Interviewer: The target is a PilN domain-containing protein, with this sequence: MEIAAIEQQLANIKQQRQQLDQLTQQLNTLIQIANHNKRQLYLLKQIPNILPTGSWLEGLSSQGDKLIIEANSHDYHEILSSMRQLTEQKLVTQIQLETIQLTSQNIQKTTLNANWLRSEEQYDKK

The starting minibinder is: MSELKEMIRELLEPYLEDSEEALDEAVEYIYERVEKGEPPEPTEKLPAGIRPARFSLIDPETGEEYQIWAFWVRDNKTKKYVYLYYLRR

The predicted pose of the binder on its target:
Amino acid sequence: MEIAAIEQQLANIKQQRQQLDQLTQQLNTLIQIANHNKRQLYLLKQIPNILPTGSWLEGLSSQGDKLIIEANSHDYHEILSSMRQLTEQKLVTQIQLETIQLTSQNIQKTTLNANWLRSEEQYDKK
Amino acid sequence: MSELKEMIRELLEPYLEDSEEALDEAVEYIYERVEKGEPPEPTEKLPAGIRPARFSLIDPETGEEYQIWAFWVRDNKTKKYVYLYYLRR
């Protein structure tokens, strides 16, 4: 067997390995996107259990492990109740009240910051 | 009446059954948003018991962020907001 034939076979194997690495990276990216979307949609379904009566969600955005929740409440106790429920759903950690803005209709527009929990098992087992 | 309006009405009816007027207003509001494909405006007057919320998702084919709008209806019996429907922007 010629040395040139072996060298070409090694070059082909190297090329196949590079293609596999690229496909693996693409697959990992798609998985990350799917998990990002699943987390938010799951939270959407839990909102009736998280927010107290009379409160409602205005917006939700997520970047990486960070989550921003915008909600409307009637008083501070409703805001605290919402924060406790978010923790009890085991979806987030490090929940912090960022801003409260009182409107002319006595509605408290609230922005909460949190981090997603990294337990993907909580989303996939449903 | 269009089939889409009838479908929206059937979805809302269990939650807004106390008032035909409120039900009619909510059906028309949601139908119009679906037909136009446009998000709610921040300052517009909302039907009784209807609240929009925005969500940010990532399109797996393009990797680009896009908005969806979820519509919540207030259940007149429990007074809790229940997820109803969403619209991709």
């Amino acid at each position: 067997m010629e040395i040139a034939a072996i060298e070409q076979q090694l070059a082909n194997i190297k090329q196949q390995r590079q293609q596999l690495d690229q496909l693996t990276q693409q697959l990992n990216t798609l998985i990350q996107i799917a998990n990002h979307n699943k987390r938010q949609l799951y939270l959407l379904k839990q909102i009736p259990n998280i927010l107290p009566t009379g409160s409602w969600l205005e917006g939700l955005s997520s970047q990486g492990d960070k989550l921003i929740i915008e909600a409307n409440s009637h008083d501070y106790h409703e805001i605290l109740s919402s924060m406790r429920q978010l923790t009890e759903q085991k979806l987030v950690t490090q929940i912090q009240l960022e801003t409260i803005q009182l409107t002319s209709q006595n509605i408290q527009k609230t922005t909460l910051n949190a981090n997603w929990l990294r337990s993907e098992e909580q989303y996939d087992k449903k | 009446m269009s089939e889409l309006k009838e479908m929206i009405r059937e979805l809302l009816e269990p939650y807004l059954e106390d008032s035909e007027e409120a039900l009619d207003e909510a059906v028309e509001y949601i139908y119009e948003r679906v037909e136009k494909g446009e998000p709610p405006e921040p300052t517009e007057k909302l039907p009784a018991g209807i609240r929009p919320a925005r969500f940010s998702l990532i399109d797996p084919e393009t990797g680009e962020e896009y908005q969806i709008w979820a519509f919540w209806v207030r259940d007149n019996k429990t007074k809790k907001y229940v997820y109803l429907y969403y619209l991709r922007r």

All structures and binding outcomes here are computed predictions, not assay results.

Does the variant with binder replacements R54N, F55Y, L57P and Y81H represent an improvement in binding?

Designer: No, a predicted regression, with no reliable pose. In the incumbent, binder R54 makes backbone hydrogen bonds with target E58 and L60 and a salt bridge to target E70. Asparagine removes that charge, and proline may distort the same strand, but no single replacement can be blamed.

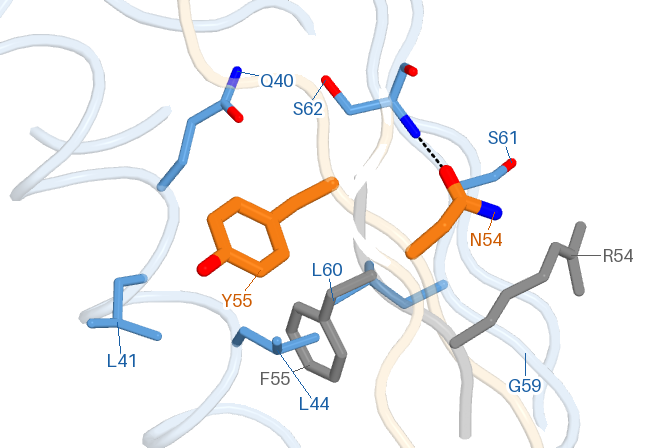
R54N and F55Y near target L44, G59 and L60, with old side chains gray, new ones orange and target residues blue. Here and below, any dashes link polar atoms that lie close in one sampled model; some don't hold up in repeat predictions, and the text doesn't count them.

Interviewer: Does F55L with L57I compromise binding relative to the incumbent?

Designer: Yes, predicted binding is severely compromised. On the binder's first strand, F55 rests against target L44, L57 and L60, while the binder's own L57 meets target N37 and Q40. The variant cannot be placed confidently, so it is only an inference that leucine underfills the hydrophobic patch.

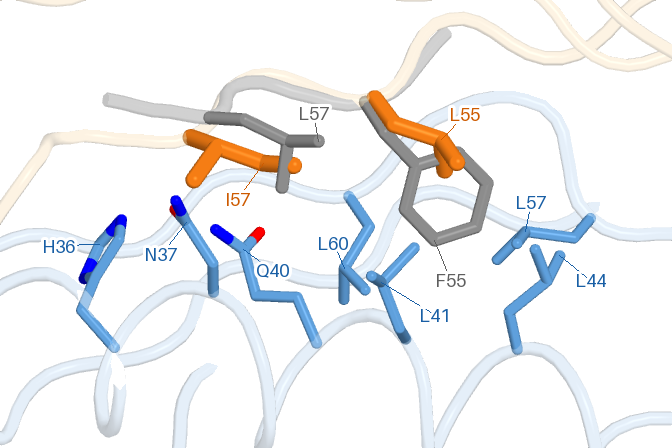
F55L and L57I overlaid on the incumbent's pose, near target N37, Q40, L44 and L60.

Interviewer: If A53G, L57F, K80E and Y81F were made, would binding suffer?

Designer: Yes, it is expected to suffer greatly, and no dependable pose emerges. Binder A53 originally touches target L57 and E58, and binder K80 hydrogen-bonds to the backbone of target P48 and L51. Glycine may loosen the strand, and glutamate's side chain cannot donate those bonds.

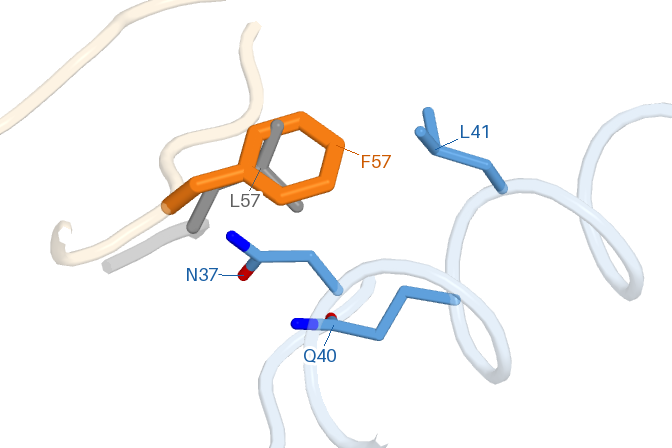
L57F overlaid on the incumbent's pose, beside target N37, Q40 and L41.

Interviewer: Tell me whether the design with A53I, P60D, K79R and Y81Q gains or loses affinity.

Designer: It loses a great deal of predicted affinity, and its placement is uncertain. Binder P60 and K79 only graze the target beforehand, so the others are likelier causes. Isoleucine may crowd the spot where alanine fits, and glutamine removes the ring lying against target W56.

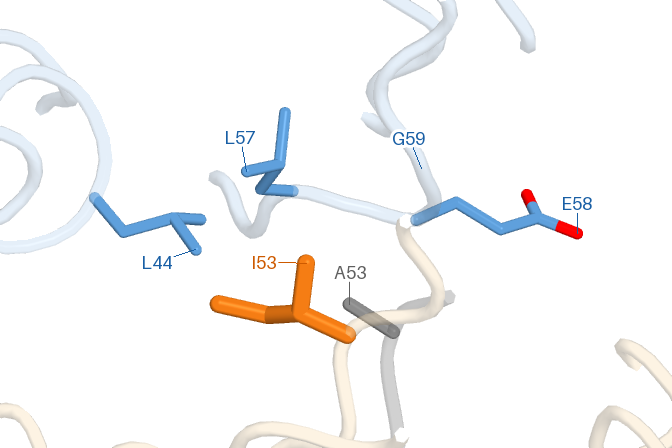
A53I near target L44, L57, E58 and G59.

Interviewer: Any binding benefit from L57Y with P60Y?

Designer: None. The pair is a large predicted liability. Binder L57 sits against target N37 and Q40, and loop residue P60 brushes target L30 and I33. Two tyrosines may be too bulky for that helical surface, though there is no trustworthy pose to check.

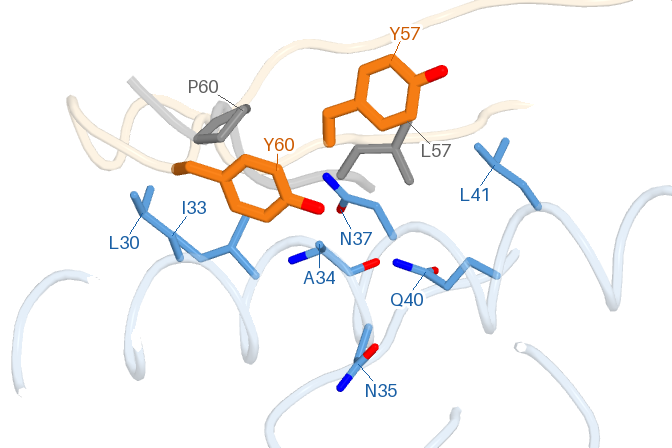
L57Y and P60Y overlaid on the incumbent's pose, near target L30, I33, N37 and Q40.

Interviewer: Is it true that R54H with Y81H would leave binding unaffected?

Designer: No, modelled binding drops sharply, leaving the new contacts unresolved. Histidine is shorter than arginine and mostly neutral, so it probably cannot keep the salt bridge to target E70. At binder position 81, it offers target W56 a smaller, more polar ring.

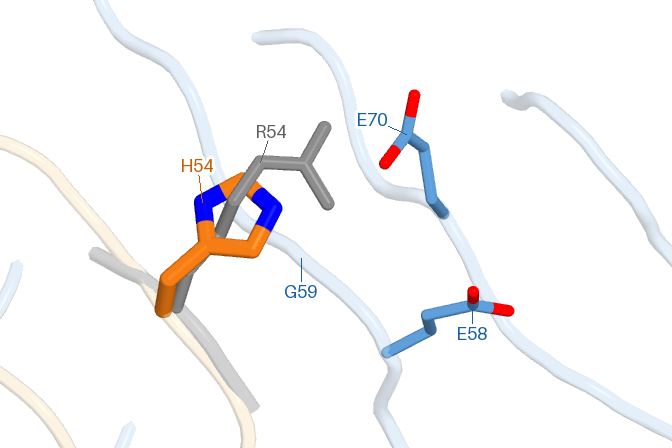
R54H beside target E58, G59 and E70.

Interviewer: Is the design with I58Y, D59V, T78S and Y81N an improvement?

Designer: No, a large computed regression without a credible pose, so the starting design remains the incumbent. Binder I58 nestles against target I33 and H36, where tyrosine may not fit, and asparagine takes an aromatic partner from target W56. Binder D59 and T78 have little contact to lose.

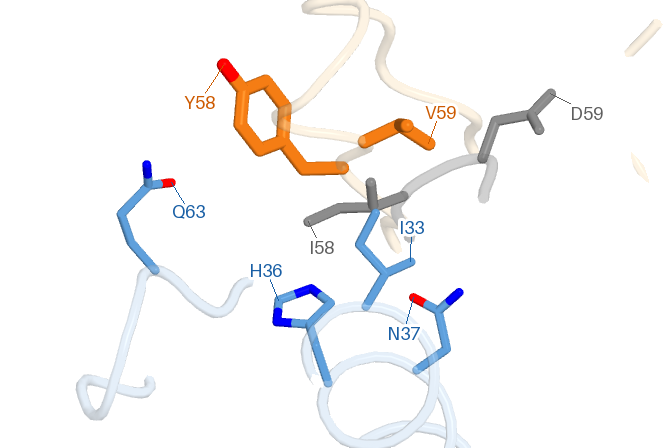
I58Y and D59V overlaid on the incumbent's pose, near target I33, H36 and N37.

Interviewer: Does W72Y with V82R compromise binding?

Designer: No, it's a predicted improvement, and both carry forward. On the binder's second strand, W72 lies against target L44, I47 and P48. Tyrosine keeps the I47 contact and hydrogen-bonds to the backbone of L44, which may suit this site better than bulk alone. Binder residue 82 only skims target P48 either way, while binder Y83 gains contact with target K45.

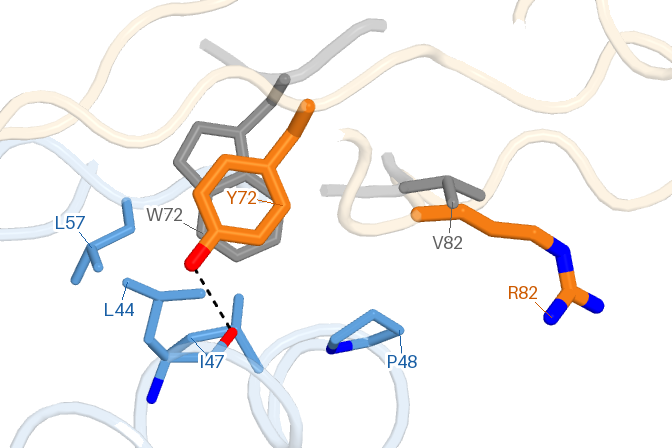
W72Y and V82R near target L44, I47 and P48.

Interviewer: If P52V and I68A were made, would binding suffer?

Designer: No, predicted binding actually improves, making this the incumbent. Binder residue 52 still just brushes target L57 and E58, and residue 68 loses its faint contacts, so neither directly explains the gain. Valine may favor a more regular first strand. Along it, R54 adds a salt bridge to target E58, and F55 trades target L57 and L60 for L41.

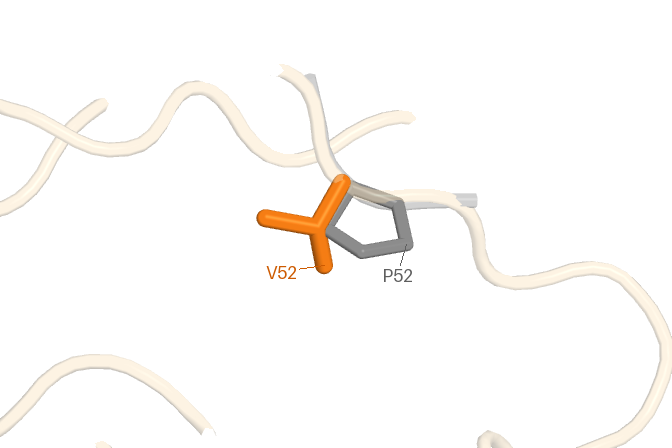
P52V, with no target residue close enough to be drawn.

Interviewer: Does the design with R54T and Y83G gain or lose affinity?

Designer: It loses predicted affinity. Binder T54 keeps the backbone pairing but gives up the salt bridges to target E58 and E70. On the binder's third strand, glycine erases the packing of Y83 against target L44 and K45. Either loss could matter.

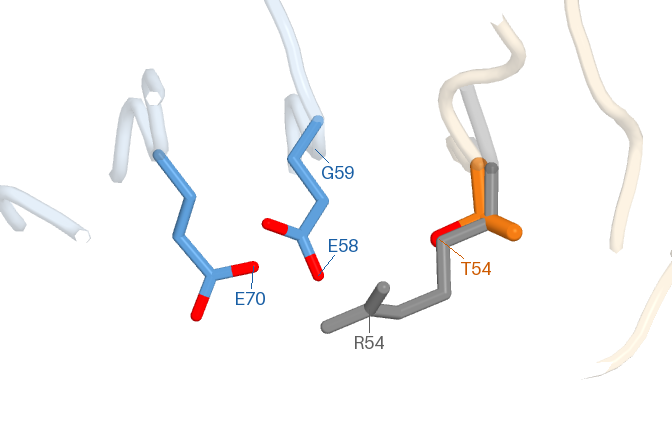
R54T beside target E58, G59 and E70.

Interviewer: Any binding benefit from Y86V with R89Q?

Designer: Yes, a predicted benefit, and both are kept. Third-strand Y86 presses against target L41, which valine hardly reaches, and binder residue 89 has no lasting contact in either form. The benefit may be indirect, since binder F55 now gains target Q40 and recovers L60.

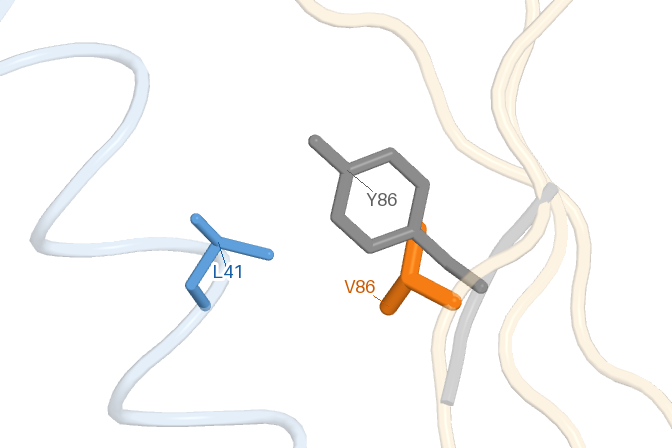
Y86V beside target L41.

Interviewer: Is it true that A53Q with Y81K would leave binding unaffected?

Designer: No, computed binding falls steeply, with no convincing pose. Glutamine may be too large beside target L57 and E58. Binder Y81 rests on target S55 and W56, and a flexible, charged lysine is probably a poor substitute for its flat ring.

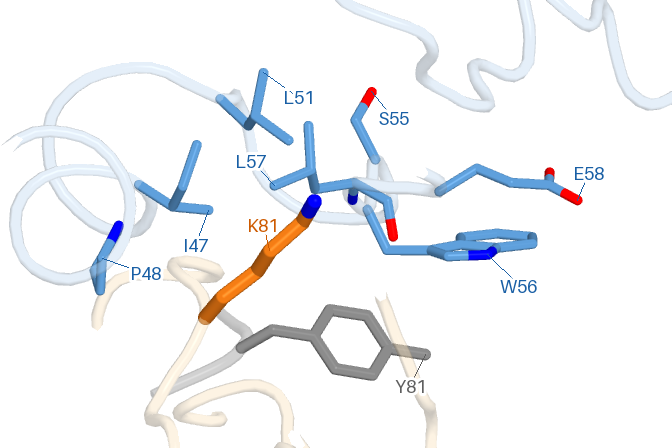
Y81K overlaid on the incumbent's pose, near target S55, W56 and L57.

Interviewer: Does A53G with K79Q represent an improvement?

Designer: No, a major predicted regression. Without its methyl group, binder residue 53 scarcely meets target L57 and E58. Binder residue 79 likewise slips from packing against target T53 to a glancing touch. Both changes thin the interface, and their effects cannot be separated.

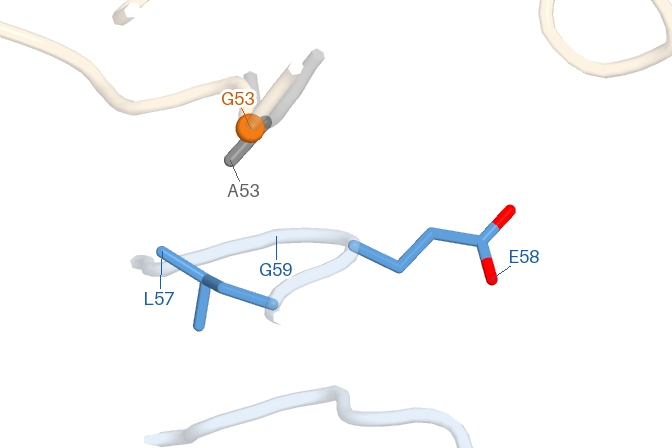
A53G beside target L57, E58 and G59.

Interviewer: Does A70L with Y81F compromise binding relative to the incumbent?

Designer: Yes, heavily, according to the prediction. Second-strand A70 fits against target L44, yet the larger leucine makes less contact, and binder Y72 loses its hydrogen bond there and its contact with target I47. That suggests leucine disturbs the local fit. Binder F81 keeps target W56 but loses S55.

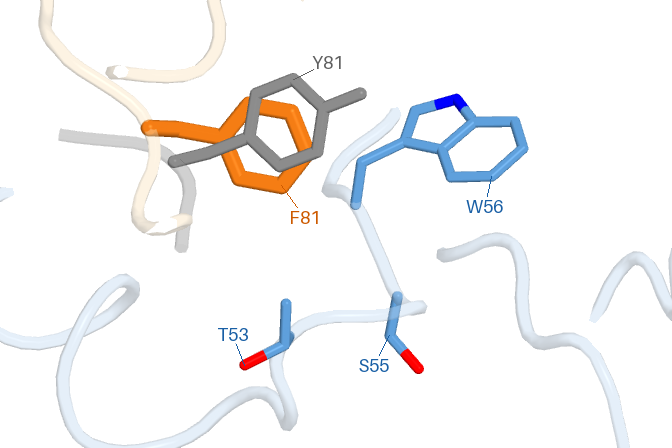
Y81F near target T53, S55 and W56.

Interviewer: If L12A, W69A, N76K and Y81W were made, would binding suffer?

Designer: No, it is expected to improve, and all four join the incumbent. Only position 81 steadily touches the target. Tryptophan also loses target S55, so that contact seems dispensable, and its broader ring may cover target W56 better. Elsewhere, binder R74 gains a hydrogen bond to the backbone of target T53, while binder R54 loses its bridge to target E70. The other replacements could contribute indirectly.

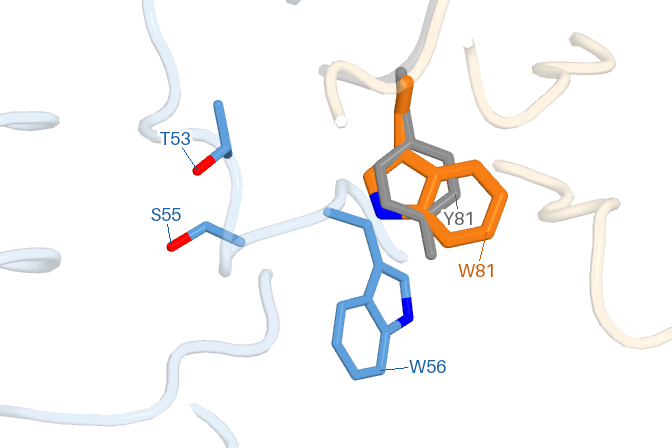
Y81W near target T53, S55 and W56.

Interviewer: Tell me whether Y72W with Y83K gains or loses affinity.

Designer: It loses predicted affinity by a wide margin, and the pose shifts. Binder W72 touches target L44 and P48 but lacks tyrosine's hydrogen bond. Binder K83 gives up the packing against target L44 and K45 and merely grazes L41. Together they probably loosen the hold on this helical patch.

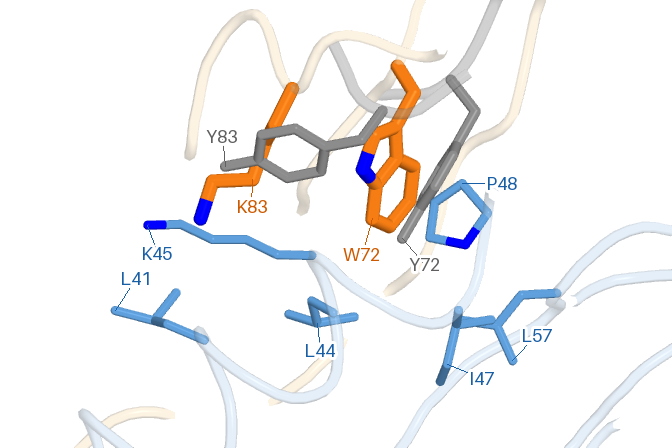
Y72W and Y83K near target L41, L44, K45 and P48.

Interviewer: Which design is best overall?

Designer: The one carrying L12A, P52V, I68A, W69A, W72Y, N76K, Y81W, V82R, Y86V and R89Q, which is predicted to bind far better than the start.

Its sequence is: MSELKEMIRELAEPYLEDSEEALDEAVEYIYERVEKGEPPEPTEKLPAGIRVARFSLIDPETGEEYQAAAFYVRDKKTKKWRYLYVLRQ

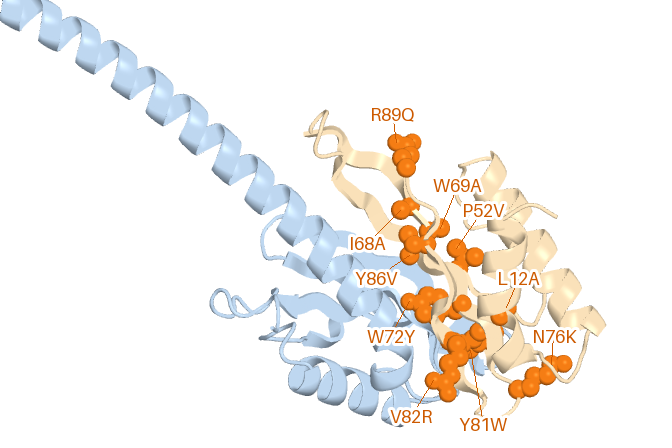
The final complex, with the target pale blue, the binder pale orange and side chains that differ from the start as orange spheres.

Interviewer: What does this target want from a binder?

Designer: The predictions favor a binder strand that pairs through its backbone with target E58 and L60. Along it, they favor a small alanine at 53, arginine at 54, phenylalanine at 55 against target L41, L44 and L60, and aliphatic residues at 57 and 58 facing target I33, H36 and N37. The arginine's salt bridges come and go, so they appear less essential than its backbone pairing.

Around target L44, the preferred binder residues are alanine at 70, a hydrogen-bonding tyrosine at 72 and an aromatic ring at 83. Binder R74 and K79 engage target T53, while binder R51 and a large aromatic at 81, tryptophan in the best design, meet target W56.

Every replacement comes with others, so these preferences are inferences. With that limit, the predictions argue against glycine or bulk at binder position 53, extra bulk at 57, 58 and 70, smaller polar or charged side chains at 81, and removing the ring at 55 or 83.